Target, flagellar protein FlgN: MAELERVLGAMNQINDRMLIAVRMVGEERNRQILTLRHDFATETGNLIGLLPGEKRLAARPQVFTEFQDRLAVIRRMLASHQSKWTIDDINRRRSEYLDSTRAVHGSIAEYLSWARKALRVH

Starting antibody Fv: VH: QVQLVQSGAEVKKPGASVKVSCKASGYTFTNYHIHWVRQAPGQGLEWMGYIFPGSGTTKYAQNFQDRVTMTRDTSISTAYMELSRLRSDDTAVYYCARFAFYSISSGGKSYWGQGTTVTVSS VL: DIVMSQSPSSLSASVGDRVTITCKSSQSLYLEIFGRNALAWYQQKPGKSPKLLIYWASRRGSGVPDRFSGSGSGTDFTLTISSLQPEDFATYYCQQNYDAFTFGQGTKLEIK

Here is the predicted structure of the unmutated complex.
């Protein structure tokens, strides 16, 4: 449970940092975006690995199913966003990228908020 | 595609035990609960319990608590239900099921095995 | 365990009729984290496995015709078939999935 909460917290922190990083310019922005994408993917992998062993969720089948289903939705949204928005595309269409980033990372923030509440509601 | 295939029909004497198997395919076995439901001839559906294969966590209906054991073997994606101290009113069709997904992406589905007829006769 | 009571236990109806089946739980099925009621409806035909019709009290399952609708909250729930078709003659079960996943006794719907 403590590791699961740490991972969700880390994902939330990385998500917030992405919204700051996209407002930067130049190579520092590019470096931050790529680093944050990597870090988020790493913690998402940690989350996926922890879920099957989480007994508290296993005792709440409907919560566990929703936890997994919502995770799958945000993963598809993020993968689609990252595939569309290479560094070159970001440079060419910055305003469109910022709108897309706000939408995707807003949805991720909503998931993480819900997920952390779901772990605390006994 | 999701599939649950159960073991064949059983004929038992009162006092014996029966163990029904349920082999899952088409999804990640360790991520979703397997429920056991029985139906006596001409009667309604009776929920017996569930197992979460990822952790082995179980929950049993009160009237089966002292006679039922649910297990799994993750290496062959198979769940088991064992009912002991059989009596004639345990004659029923026994189903394994993966109950509905509750997300938009899943479309709200449930998956059932074909059923296993257990006959208990003196 | 939560007790589910269905009414009626059986009924006869004609093609085209509007049919209503009720289900009452011994405690509230409202799950606050979802803002929804943990109640499902199933259809079962003789010799067949049950088929999901409704989940979260009011959402139709995959491939379920829109003549099937669910309503209710808390402890009182209703399945409605707005215009009965020949293939709808079956037994219907409610199921709570709040805790312990218990079924109602069933309602047998017969043609007449």
């Amino acid at each position: 449970m403590a590791e699961l909460e740490r991972v969700l917290g880390a994902m939330n922190q990385i998500n917030d940092r992405m919204l700051i990083a996209v407002r930067m310019v130049g190579e520092e922005r590019n470096r931050q975006i790529l680093t944050l994408r990597h870090d988020f993917a790493t913690e998402t992998g940690n989350l996926i690995g922890l879920l099957p062993g989480e007994k508290r969720l296993a005792a709440r089948p409907q919560v566990f199913t929703e936890f997994q289903d919502r995770l799958a939705v945000i993963r598809r949204m993020l993968a689609s966003h990252q595939s569309k928005w290479t560094i070159d595309d970001i440079n060419r269409r910055r305003s469109e990228y910022l709108d897309s980033t706000r939408a995707v990372h807003g949805s991720i923030a909503e998931y993480l908020s819900w997920a952390r509440k779901a772990l605390r509601v006994h | 595609q999701v599939q649950l295939v159960q073991s064949g029909a059983e004929v038992k004497k009162p006092g014996a035990s029966v163990k029904v198997s349920c082999k899952a395919s088409g999804y990640t076995f360790t991520n979703y609960h397997i429920h056991w439901v029985r139906q006596a001839p001409g009667q309604g559906l009776e929920w017996m319990g569930y197992i979460f294969p990822g952790s082995g966590t179980t929950k049993y209906a009160q009237n089966f608590q002292d006679r039922v054991t649910m297990t799994r073997d993750t290496s062959i994606s198979t769940a088991y239900m064992e009912l002991s101290r059989l009596r004639s009113d345990d004659t029923a069709v026994y189903y394994c099921a993966r109950f509905a997904f509750y997300s938009i992406s899943s479309g709200g589905k449930s998956y059932w095995g074909q059923g296993t007829t257990v006959t208990v006769s003196s | 365990d939560i007790v589910m009571s269905q009414s009626p236990s059986s009924l006869s109806a004609s093609v085209g009729d509007r049919v209503t089946i009720t289900c009452k739980s011994s405690q509230s099925l409202y799950l606050e984290i979802f803002g929804r009621n943990a109640l499902a409806w199933y259809q079962q035909k003789p010799g067949k496995s049950p088929k999901l019709l409704i989940y979260w009290a009011s959402r139709r399952g995959s491939g379920v015709p829109d003549r099937f609708s669910g309503s209710g909250s808390g402890t009182d729930f209703t399945l409605t078939i707005s215009s009965l078709q020949p293939e709808d003659f079956a037994t219907y079960y409610c199921q709570q999935n709040y805790d312990a996943f218990t079924f109602g006794q069933g309602t047998k719907l017969e043609i007449k």

The site is mostly helical. The heavy chain meets P52, A58, A59 and the stretch from P61 to D69, while the light chain surrounds Q62 and reaches W114, K117 and A118. Antibody residues carry H: or L:, target residues have no prefix, and numbering is sequential along each chain. All structures and binding outcomes here are computational estimates, not measurements. Each variant is built on and compared with the reference, the best design so far.

## Variant 1: H:T57Y and H:Y102S

H:T57 rests against A58, and H:Y102 grazes T65, E66 and D69. Computed binding goes up, and this variant becomes the reference. H:Y57 covers both A58 and A59, while H:S102 takes over from H:S103 in hydrogen bonding to D69. Either mutation could account for the gain.

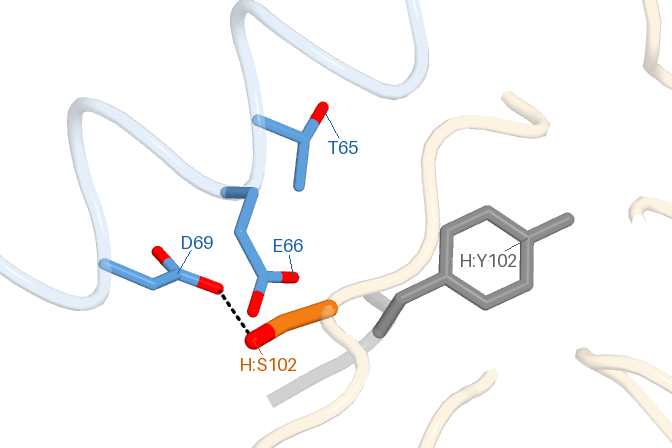
H:Y102S near T65, E66 and D69, with the old side chain gray, the new one orange and target residues blue. Only one of the repeated predictions is pictured each time, with dashes for its possible hydrogen bonds; the text goes by what most predictions agree on, which may be fewer bonds.

## Variant 2: H:F101D and H:S102D

The H:F101 backbone hydrogen bonds to Q62, and H:S102 to D69. Predicted binding is greatly reduced, and the antibody cannot be placed reliably. Repulsion between the added carboxylates and the acidic E66 and D69 is a plausible cause.

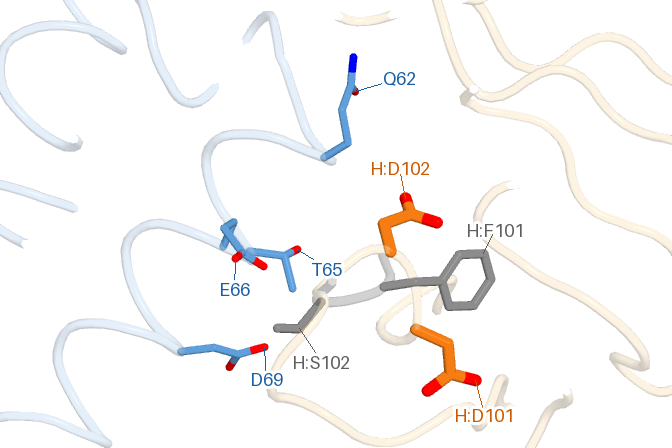
H:F101D and H:S102D with Q62, T65, E66 and D69.

## Variant 3: H:S55L and H:F99P

H:S55 only brushes P52 and A58, as H:F99 does Q62. Computed binding goes down. H:L55 reaches G53 and K55, but H:P99 makes no lasting target contact and L:F101 leaves P61. Proline may distort CDR-H3, though its effect cannot be separated from the leucine's.

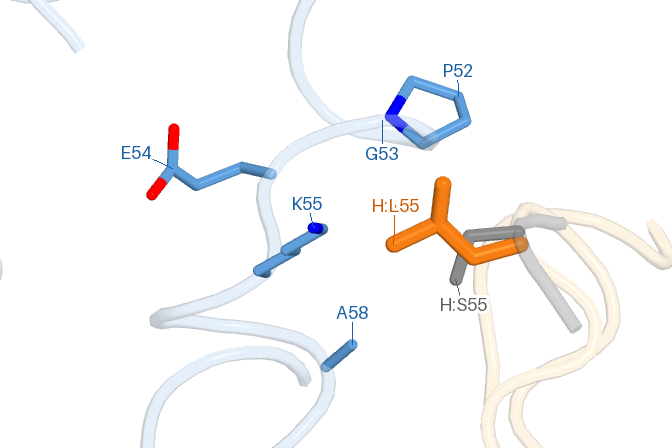
H:S55L beside P52, G53, K55 and A58.

## Variant 4: H:Y57R and H:I104K

H:Y57 lies over A58 and A59, and H:I104 against D69 and R70. The pair sends computed binding sharply down, with no dependable model of the complex. Arginine may suit the alanine patch poorly, and lysine may be repelled by R70.

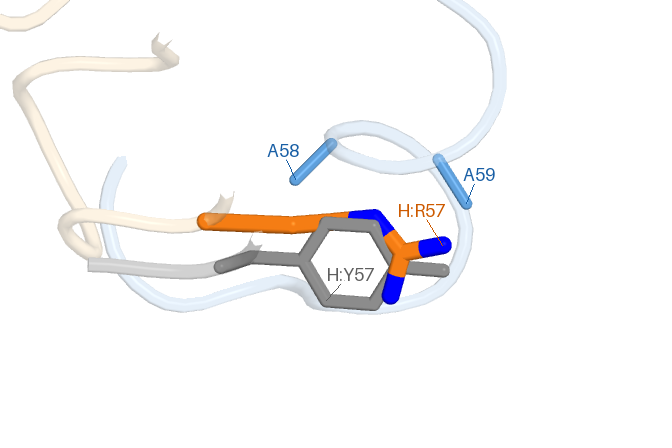
H:Y57R beside A58 and A59.

## Variant 5: H:S102H and L:I33Q

H:S102 hydrogen bonds to D69. L:I33 nestles against W114, K117 and A118, with a backbone hydrogen bond to W114. Predicted binding is reduced. H:H102 still bonds to D69, but L:Q33 only skims R60, V63 and W114, which suggests that lost hydrophobic packing is part of the cost.

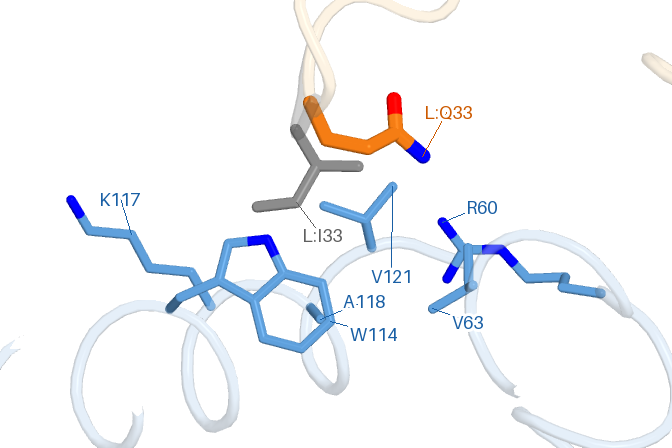
L:I33Q among R60, V63, W114, K117 and A118.

## Variant 6: H:H33D and L:N97Y

H:H33 hydrogen bonds to the A58 backbone and touches A58 and P61, while L:N97 bonds to Q62. Computed binding goes far down, and no trustworthy binding mode emerges. Aspartate cannot normally donate a hydrogen bond to a backbone carbonyl, and tyrosine may crowd Q62, so either could be responsible.

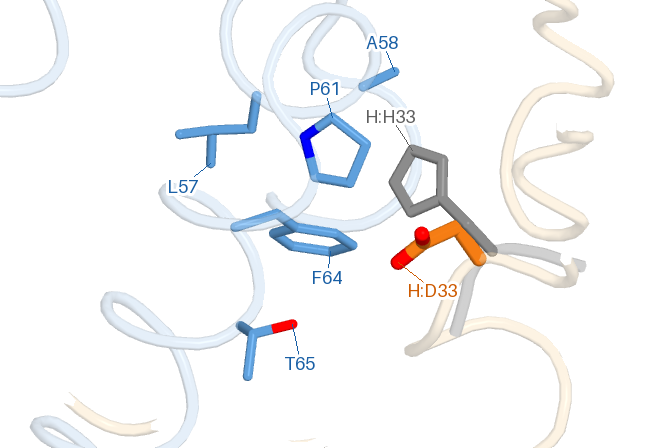
H:H33D near A58, P61 and F64.

## Variant 7: H:Y57A

This mutation removes the ring that covers A58 and A59. Predicted binding is strongly reduced. H:A57 hardly reaches A58, suggesting that these small target residues need a large partner to bridge the gap.

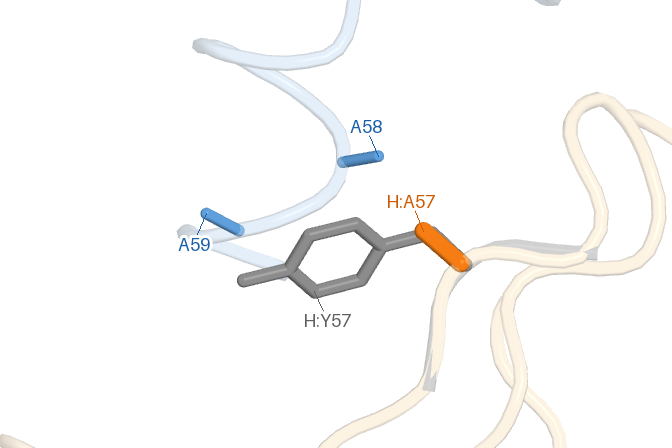
H:Y57A opposite A58 and A59.

## Variant 8: H:F52L

In CDR-H2, H:F52 contacts P52, A58 and F64. Predicted binding is improved, and the mutation is carried into the reference. H:L52 keeps A58 and F64 but releases P52. Elsewhere, H:N31 gains a hydrogen bond to Q68 and H:Y32 engages T65 and D69, while L:I33 loses its bond to W114. The smaller side chain may let CDR-H1 settle closer.

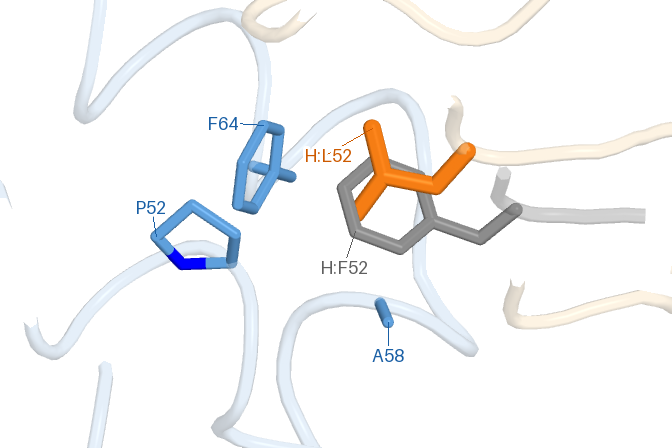
H:F52L with P52, A58 and F64.

## Variant 9: H:Y57I and L:F101R

H:Y57 now spans K55, A58 and A59, and L:F101 leans on P61. Predicted binding is essentially unchanged, so the reference stays. H:I57 retains K55 and A58, L:R101 and the H:F101 backbone hydrogen bond to Q62, and H:H35 meets P61. These gains may offset the losses, which include the bonds from H:N31 to Q68 and from H:Y50 to A59.

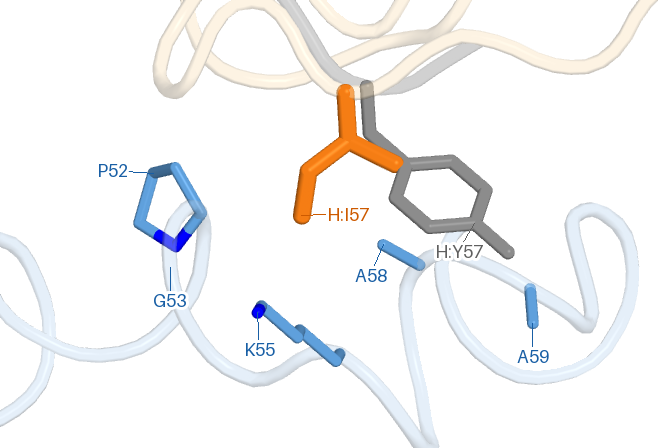
H:Y57I near K55, A58 and A59.

## Variant 10: L:N97S

In the current reference, L:N97 of CDR-L3 has only marginal contact with Q62. Computed binding stays about level, and the mutation is not kept. H:S97 sits against Q62 and hydrogen bonds to it, while H:S55 loses its packing with P52. An added hydrogen bond need not bring a net gain.

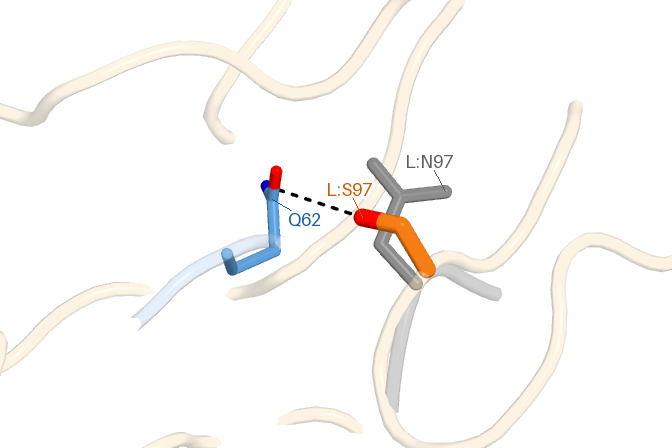
L:N97S next to Q62.

## Variant 11: H:Y57E

Glutamate replaces the tyrosine lying across K55, A58 and A59. Computed binding goes down. H:E57 forms a salt bridge with K55 and still touches A58, but gives up A59, and H:N31 loses its bond to Q68. The charge pair apparently cannot make up for a broad, largely nonpolar surface.

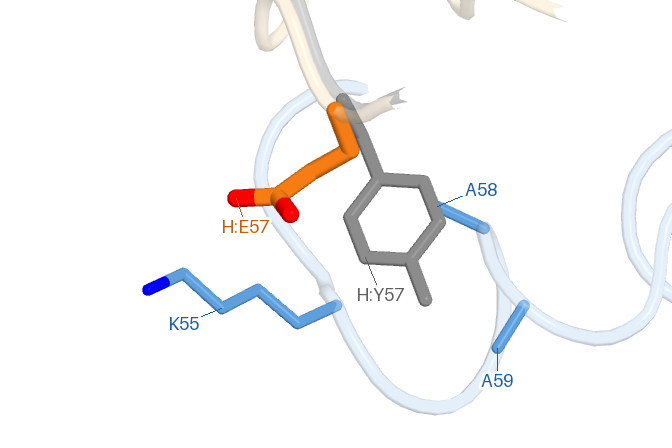
H:Y57E with K55, A58 and A59.

## Variant 12: H:Y32H and L:F34L

H:Y32 touches T65 and hydrogen bonds to D69, while L:F34 contacts Q62, V63, E66 and W114. Computed binding goes up, making this the reference. H:H32 has no stable target contact, L:L34 keeps only Q62 and E66, and H:N31 leaves Q68. However, H:S55 now bonds to P52 backbone to backbone and meets G53, and the H:S105 backbone bonds to D69. The mutated residues' own contacts do not explain the gain, which may come from the loops resettling.

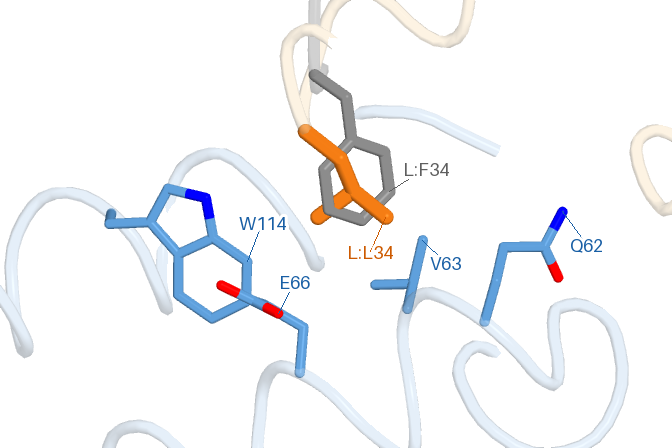
L:F34L among Q62, V63, E66 and W114.

## Variant 13: H:G54S and H:Y57R

H:G54 is just within reach of P52, and H:Y57 covers K55, A58 and A59. Predicted binding is reduced. H:S54 hydrogen bonds to the P52 backbone, but H:S55 loses its backbone bond there and its contact with G53. H:R57 keeps only the alanines, and H:Y50 loses its bond to A58. Either mutation may unsettle CDR-H2.

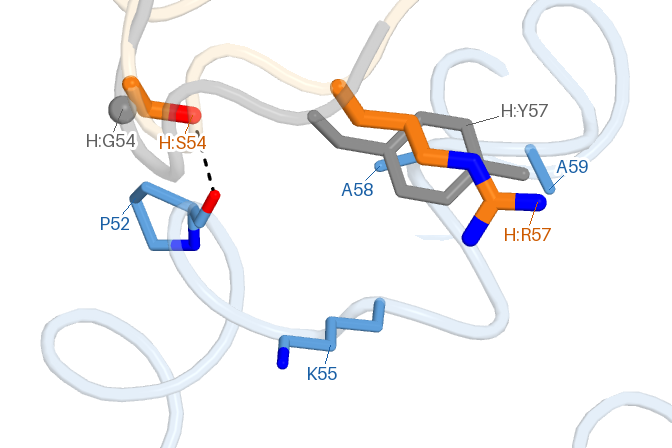
H:G54S and H:Y57R with P52, K55, A58 and A59.

## Variant 14: H:H33F and H:S102Y

H:H33 fits against A58, P61 and F64 and hydrogen bonds to the A58 backbone, while H:S102 bonds to D69. With both replaced, computed binding goes down. H:F33 preserves the packing, H:Y102 lies against Q62 and T65, and H:F101 leaves P61. Neither new residue keeps its predecessor's hydrogen bond, which probably contributes.

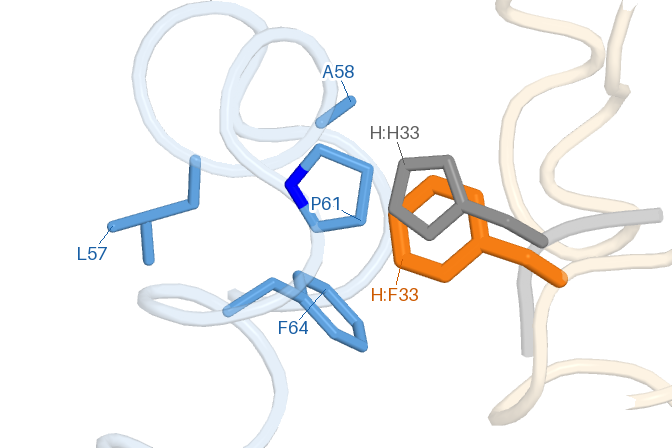
H:H33F beside L57, A58, P61 and F64.

## Variant 15: H:H33V

Here H:H33, with its hydrogen bond and its fit against A58, P61 and F64, changes alone. Predicted binding is greatly reduced. H:V33 reaches only P61, and contacts also lapse between H:Y57 and K55, H:F101 and P61, and L:W56 and Q62. Histidine's ring and hydrogen bond likely help seat the wider interface.

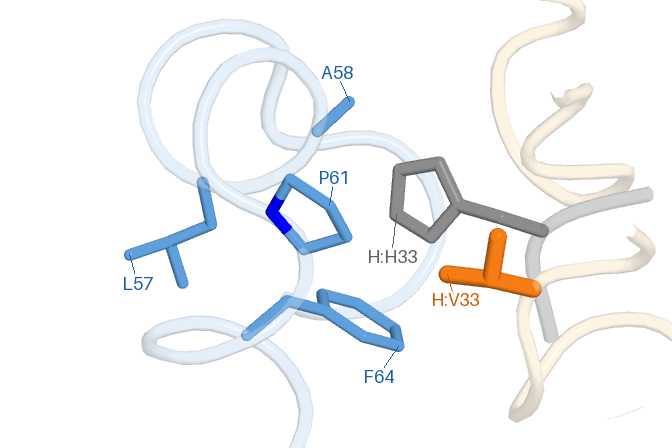
H:H33V beside L57, A58, P61 and F64.

## The design and the site

Variant 12 ranks best, with predicted binding far above that of the start. It carries H:Y32H, H:F52L, H:T57Y, H:Y102S and L:F34L.

Its sequence: VH: QVQLVQSGAEVKKPGASVKVSCKASGYTFTNHHIHWVRQAPGQGLEWMGYILPGSGYTKYAQNFQDRVTMTRDTSISTAYMELSRLRSDDTAVYYCARFAFSSISSGGKSYWGQGTTVTVSS VL: DIVMSQSPSSLSASVGDRVTITCKSSQSLYLEILGRNALAWYQQKPGKSPKLLIYWASRRGSGVPDRFSGSGSGTDFTLTISSLQPEDFATYYCQQNYDAFTFGQGTKLEIK

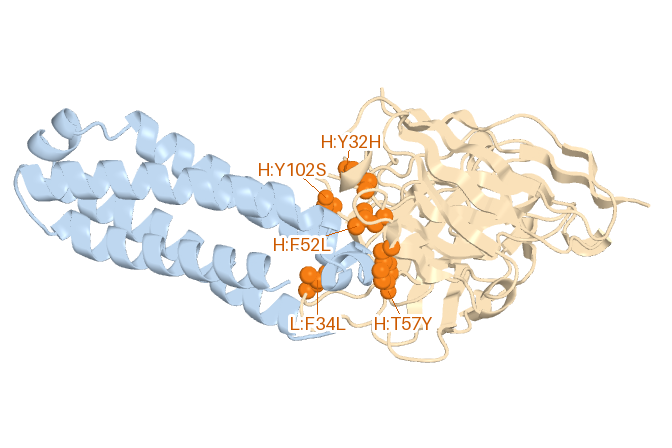
The final complex, with FlgN pale blue, the antibody pale orange and side chains that differ from the start as orange spheres.

The predictions most clearly favor a close fit around A58, A59, P61 and F64. Single mutations support histidine at H:33 for its ring and hydrogen bond, leucine over phenylalanine at H:52, and a bulky, uncharged side chain at H:57. Tyrosine fills that role, and isoleucine appears tolerated alongside L:F101R.

Paired mutations suggest, less firmly, a small hydrogen bond donor at H:102 facing D69, a hydrophobic residue at L:33 against W114, and leucine at L:34 together with histidine at H:32. At L:97, beside Q62, asparagine and serine serve about equally. The predictions argue against short side chains at H:33 or H:57, charge at H:57, and acidic residues in CDR-H3 near E66 and D69.